The target was a bacterial plasmid stabilization protein: MRSVEFHPEARDEFISAAQFYESQTAGLGLDFIRTVQHTYERLLEFPATGPPFGRRLRRLLVPKFPYGLLYRVEPERIYIVAVMHLHRRPGYWRLRR

The starting binder was a nanobody: QVQLVETGGGLVQPGGSLRLSCTASGFTISDYTMNWVRQAPGKGLEWLSSIIPHGDMKLYADSVKGRFTISRDNAKNTLYLQMNSLQPDDTAVYFCAKMETGRSPRGPDYWGQGTQVTVSS

This is the structural model for those sequences.
Amino acid sequence: MRSVEFHPEARDEFISAAQFYESQTAGLGLDFIRTVQHTYERLLEFPATGPPFGRRLRRLLVPKFPYGLLYRVEPERIYIVAVMHLHRRPGYWRLRR
Amino acid sequence: QVQLVETGGGLVQPGGSLRLSCTASGFTISDYTMNWVRQAPGKGLEWLSSIIPHGDMKLYADSVKGRFTISRDNAKNTLYLQMNSLQPDDTAVYFCAKMETGRSPRGPDYWGQGTQVTVSS
């Protein structure tokens, strides 16, 4: 079974977004966390759920929030390259390995 | 059977510190988002902190950021909350909770019995 791993900058994006939502409404940050977890746990079962996004990446939208998980499927892991706000410039993640 | 047991509460003076422990059985804590939540007398539940699997990402409510630290010891299957600079309004029953993943058909998250923390002025 594959693991889920986050690029350090994706981890920072996840944390910052959750903290932002919790500061707006009590409990909203927890809802964001739960929803992101549900999204990447689906990728453990069905890695190709997100449509192709660029050369070697896929993107699966996070329900209810304007975010997507930008990821690649590796033999032993699902690697989350970005927890991407959908209004960010395309390609801002290009230097992330 | 899932069980969560909180310990480490007690009476402390303002400015003091306490470390709460939550021992889990029936599941592996490193696989789940774990939470600390408190309930002050006559108040609703207040989320304090979460630790998320896959790199142990840690989140804090603004009211405790900088004073409280969440951690876990996977070998002991135990969640911790280090509480520093305690104030009288931190007086509450403190619970640990296992977050349900995805759309849970089993209802709410699993909770411990709670441990009382009292900060006397």

The site was mostly helical, offering nonpolar target residues such as F14, I15, L30 and I33, charges at R11, R34 and E41, and a strand carrying V4 and F6. The nanobody's second binding loop, CDR2, covered the strand and much of the nonpolar surface, while CDR3 lay near target R34 and E41. Numbering runs sequentially along each chain, without an antibody scheme. All structures and effects on binding were computed, not measured.

Round 1 made the substitutions H54→G and G102→A in the binder. H54 had hydrogen-bonded to the target's V4 backbone and rested against V4, F6 and Y40, while G102 grazed target H38 and E41. The pair was predicted to diminish binding and was dropped. No reliable complex emerged, perhaps because glycine left the histidine's space empty.

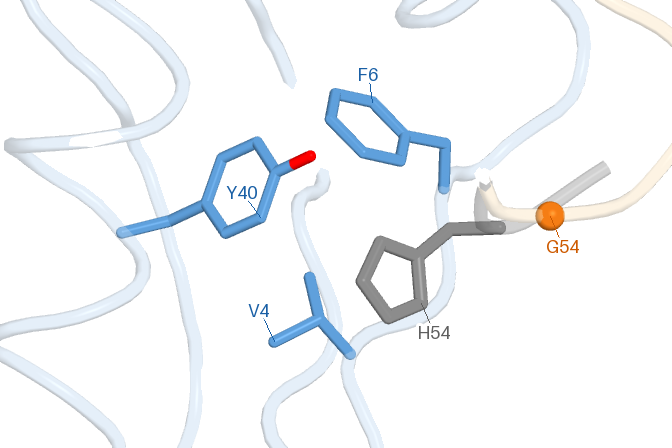
H54→G beside target V4, F6 and Y40, with the old side chain gray, the new orange and target residues blue. Throughout, dashed lines are the polar contacts of just the one model drawn; the text goes by what most predictions agree on, which may be fewer bonds.

Round 2 paired G102→A with T101→S, replacing a threonine that leaned on target E41. This came out ahead in the prediction and became the current lead. The S101 side chain and A102 backbone hydrogen-bonded to target E41, and A102 met target H38, plausibly anchoring CDR3. With alanine accommodated here, H54→G looked the likelier cause of the earlier loss.

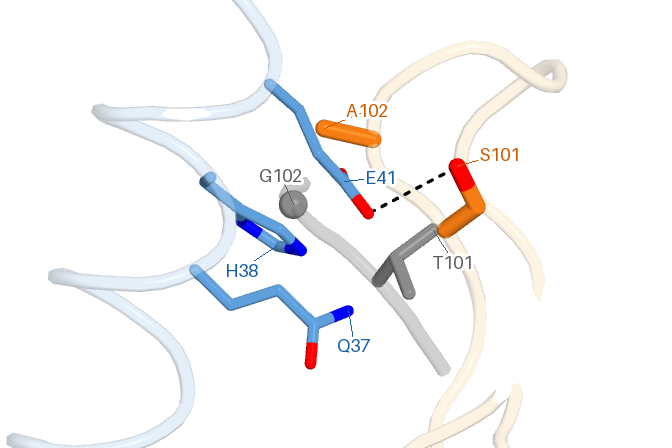
G102→A and T101→S near target Q37, H38 and E41.

Round 3 tried T33→H, H54→D and S101→G, whose old residues had hydrogen-bonded to target Q37, V4 and E41, respectively. A large predicted loss followed, and the current lead stood. The variant could not be placed with confidence, possibly because several polar anchors changed at once.

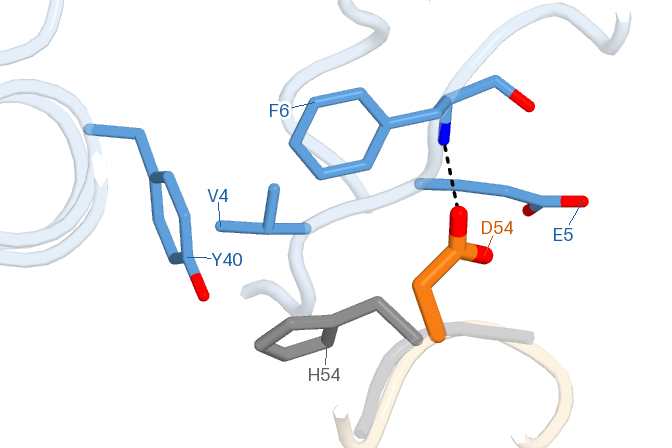
H54→D with target V4, E5, F6 and Y40.

Round 4 combined S50→P, K58→N and L59→R. S50 had skimmed target L30 and I33, K58 had brushed target I15, and L59 had lain against target I15, A18, Q19 and I33. The variant came out far behind in the prediction. Its placement was uncertain, but proline may have strained the backbone, or arginine brought charge onto a largely nonpolar patch.

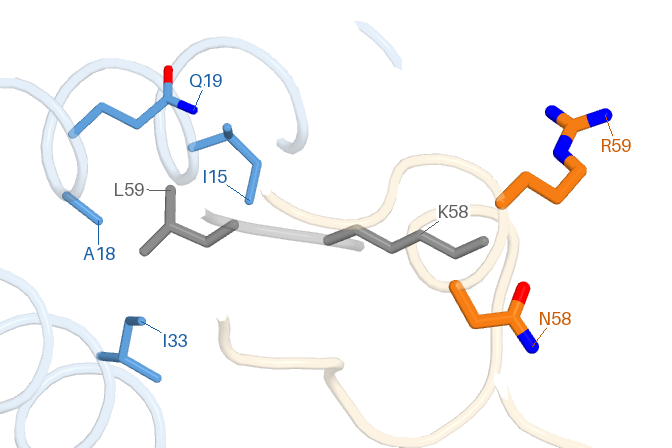
L59→R and K58→N, laid onto the earlier design's pose, near target I15, A18, Q19 and I33.

Round 5 introduced I52→M, H54→Y and G55→S. I52 had contacted target F14 and I33, H54 still held the target strand, and G55 just reached target R11. Together they were predicted to boost binding greatly, and all three entered the current lead.

The binder shifted, and M52 extended its contacts to target Q37 and Y40. Y54 met target M1, E41 and L44, while both its backbone and S55 hydrogen-bonded to the target's V4 backbone. Binder P53 gained a backbone hydrogen bond to target Y40. Fuller packing and a firmer hold on the strand probably outweighed the contacts surrendered by binder L59 and A102, though no single substitution could be credited.

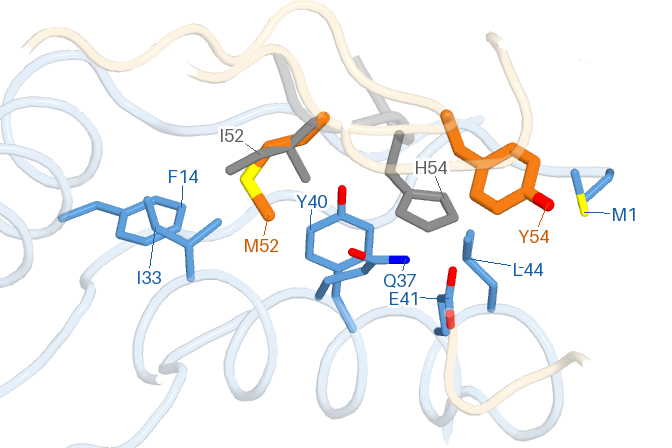
H54→Y and I52→M, with the old binder laid onto the new pose, among target M1, F14, I33, Y40 and L44.

Round 6 tested S55→G, L59→F and M99→F. S55 had bonded to target V4, L59 had touched target F14, I15 and I33, and M99 had met target L30 and R34. The result was a predicted loss. F59 added target A18 and F99 kept the same partners, but G55 let go of the strand and P53 lost its hydrogen bond, which may have cost more than the rings supplied.

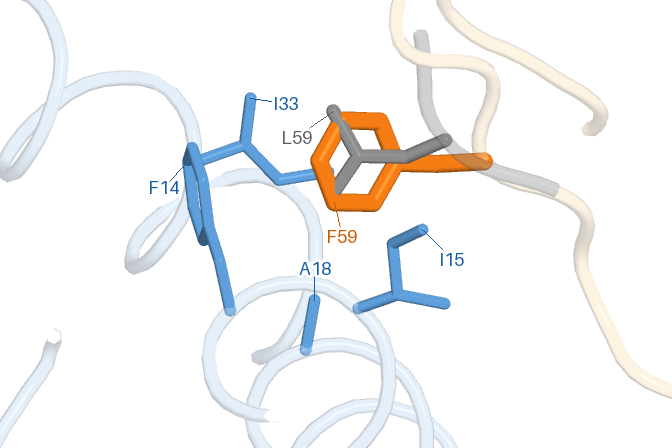
L59→F against target F14, I15, A18 and I33.

In round 7, D56→R, L59→G and M99→Y replaced an aspartate salt-bridged to target R11 and those same two nonpolar residues. Predicted binding diminished sharply, with no dependable structure. Arginine would be expected to repel target R11, and glycine to leave nonpolar surface uncovered.

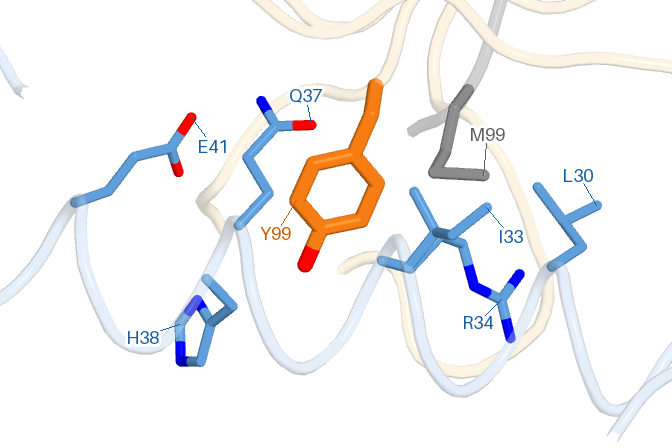
M99→Y near target L30, I33, R34 and Q37.

Round 8 made S50→L, at the fringe of target L30 and I33, and Y54→F, in the ring lying on target M1, E41 and L44. This fell far behind in the prediction. Without a trustworthy model, crowding by leucine could not be distinguished from loss of the tyrosine hydroxyl.

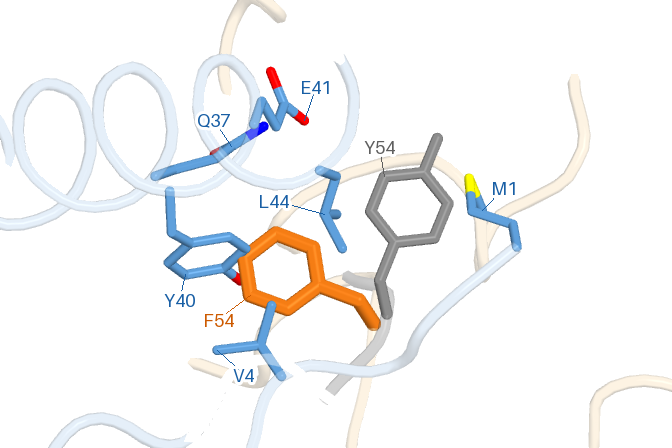
Y54→F, laid onto the earlier design's pose, beside target M1, V4, E41 and L44.

Round 9 brought S101→G and R103→L. S101 had hydrogen-bonded to target E41, and R103 had pressed against it. A predicted gain carried both into the current lead. G101 made only faint contact, but L103 lay against target E41 and bonded to it through the backbone. Glycine's flexibility may have helped the loop trade a side-chain bond for a backbone one.

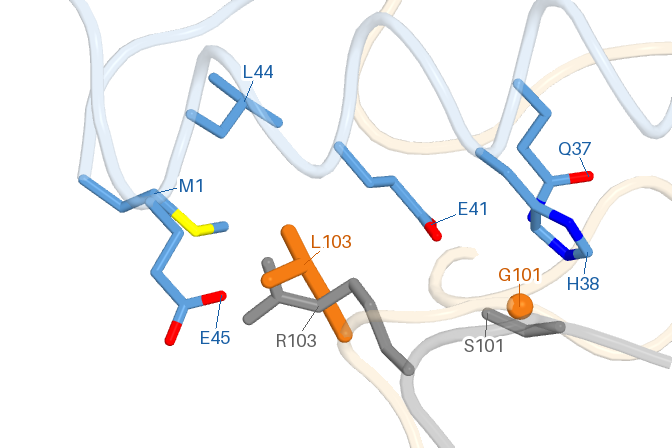
R103→L and S101→G around target Q37, H38, E41 and L44.

Round 10 tried M52→W and D56→Y. M52 had nestled among target F14, I33, Q37 and Y40, and D56 had paired with target R11. The predicted loss was large and the binding geometry unresolved. Tryptophan may have been too bulky, and tyrosine could not form the salt bridge.

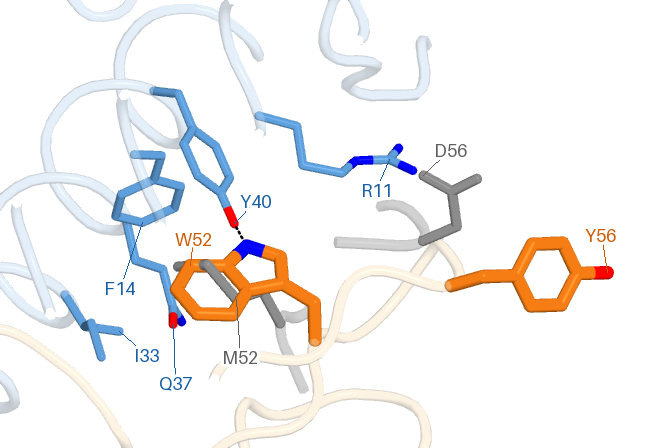
M52→W and D56→Y with target R11, F14, I33, Q37 and Y40.

Round 11 combined S50→I, at the serine skimming target L30 and I33, with L59→Y, at the leucine covering target F14, I15 and I33. These were predicted to diminish binding greatly. I50 met target I33, while Y59 exchanged target F14 and I15 for A18 and Q19. New hydrogen bonds appeared elsewhere, but apparently did not repay the loss of S55's bond to target V4 and D109's salt bridge with target R34.

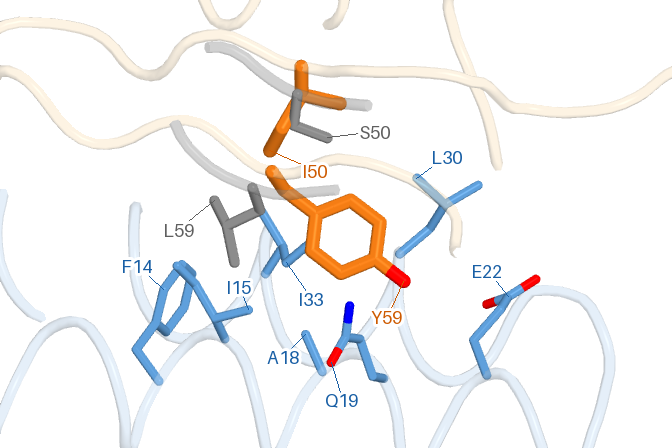
L59→Y and S50→I near target F14, I15, A18, Q19 and I33.

Round 12 made M57→L and G101→S. M57 had spanned target F6, R11, F14 and I15, whereas G101 only brushed target Q37, H38 and E41. The variant came out far behind in the prediction. S101 regained its bond to target E41, but L57 no longer reached target I15, suggesting that methionine's length mattered.

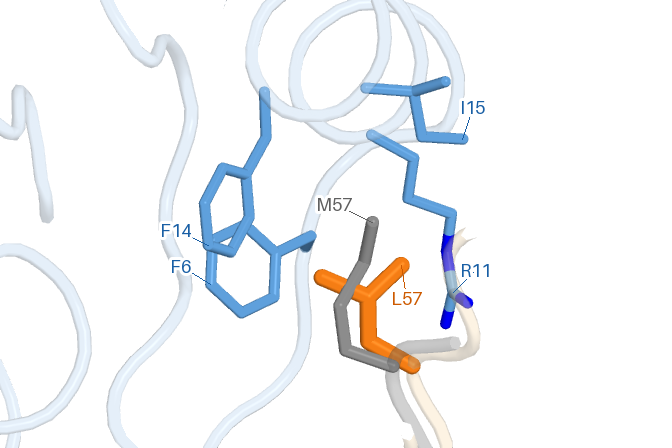
M57→L among target F6, R11, F14 and I15.

Round 13 introduced P53→H and G101→K. Unlike the lightly engaged glycine, P53 had rested on target Q37 and hydrogen-bonded to target Y40. A large predicted loss resulted. Neither new residue made much contact, and Y54 lost its backbone bond to target V4, so histidine may have unsettled CDR2.

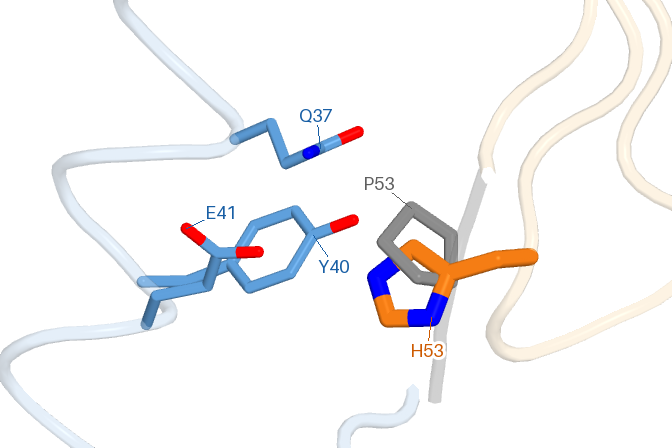
P53→H beside target Q37, Y40 and E41.

Round 14 tested M52→I and G101→S, changing the methionine that reached target Q37 and Y40 and the glycine near target E41. Predicted binding fell steeply, and no convincing complex formed. Isoleucine had served in the starting design, but its shorter, branched shape may have suited the shifted arrangement poorly.

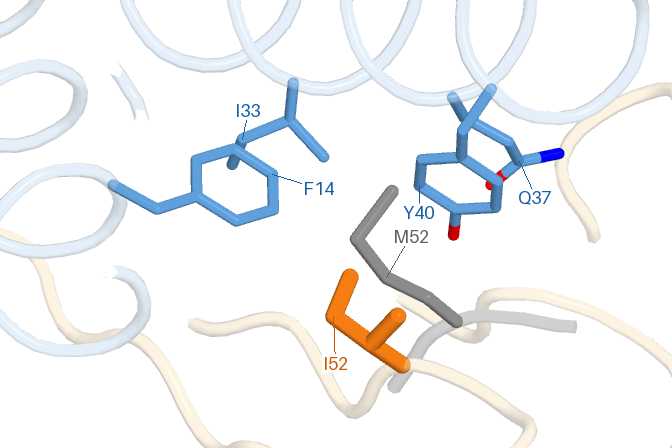
M52→I with target F14, I33, Q37 and Y40.

In round 15, S50→F replaced the serine bordering target L30 and I33, and D56→Q replaced the partner of target R11. The prediction put this far behind the current lead. Although the geometry was unreliable, excess bulk at position 50 and a missing charge at 56 were both plausible causes.

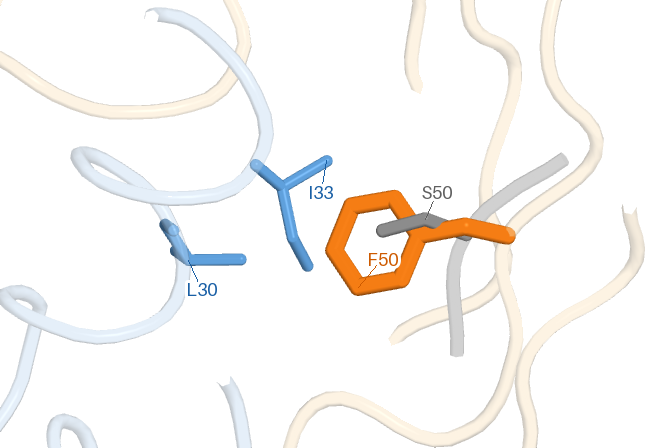
S50→F next to target L30 and I33.

Round 16 joined T33→N, M52→W and L103→K. T33 had hydrogen-bonded to target Q37, M52 had lain between target F14 and Y40, and L103 had held target E41. They were predicted to diminish binding severely. As before with tryptophan, no credible placement emerged, consistent with crowding, though the other substitutions could have contributed.

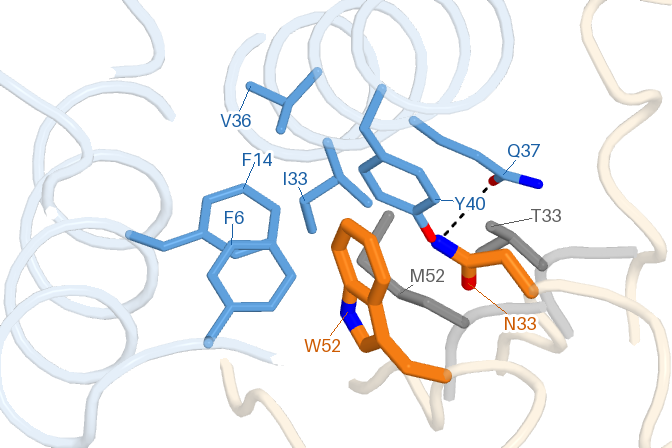
M52→W and T33→N near target F14, I33, Q37 and Y40.

Round 17 combined P53→A, M57→L and G101→S, at residues adjoining target Q37 and Y40, the target's F14 and I15 patch, and target E41, respectively. A predicted loss left the current lead in place. A53 kept the backbone bond to target Y40 but released Q37, L57 again missed target I15, and S101 bonded to target E41. Adding alanine made the loss milder than in round 12, perhaps through new hydrogen bonds from binder D62 and E100 to target Q19 and H38.

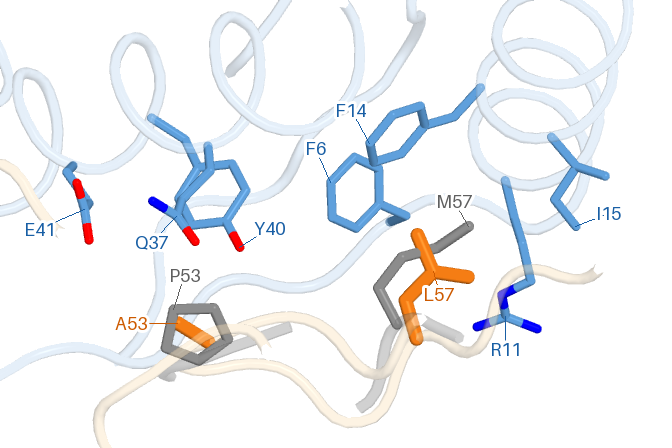
M57→L and P53→A with target F6, F14, I15, Q37 and Y40.

The best design was the one from round 9, far ahead of the start in the prediction and with a confidently modelled interface. It carried I52→M, H54→Y, G55→S, T101→G, G102→A and R103→L.

Its sequence was: QVQLVETGGGLVQPGGSLRLSCTASGFTISDYTMNWVRQAPGKGLEWLSSIMPYSDMKLYADSVKGRFTISRDNAKNTLYLQMNSLQPDDTAVYFCAKMEGALSPRGPDYWGQGTQVTVSS

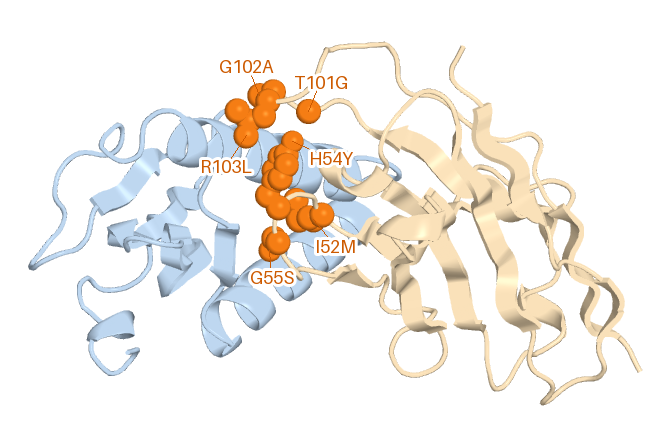
The final complex, with the target pale blue, the binder pale orange and side chains that differ from the start as orange spheres.

Against this target, the predictions favored a CDR2 combining flexible nonpolar side chains with a grip on backbone. Binder M52, M57 and L59 covered the surface around target F14, I15 and I33, supported by framework W47. P53 bonded to target Y40, and Y54 and S55 held the target strand at V4. Around this core, the favored design kept aspartates at 56 and 109 opposite target R11 and R34, and T33 bonded to target Q37. In CDR3, M99 lay on target L30 and R34, while glycine at 101 accompanied backbone bonds from A102 and L103 to target E41.

The predictions disfavored variants that replaced the small S50, put tryptophan at 52, removed the charge at 56, shortened M57 or exchanged L59 for an aromatic, charged or tiny residue. Because those substitutions came in groups, each warning remained an inference. Added contacts did not yield a predicted gain when the hydrogen bonds to the target strand were disrupted along the way.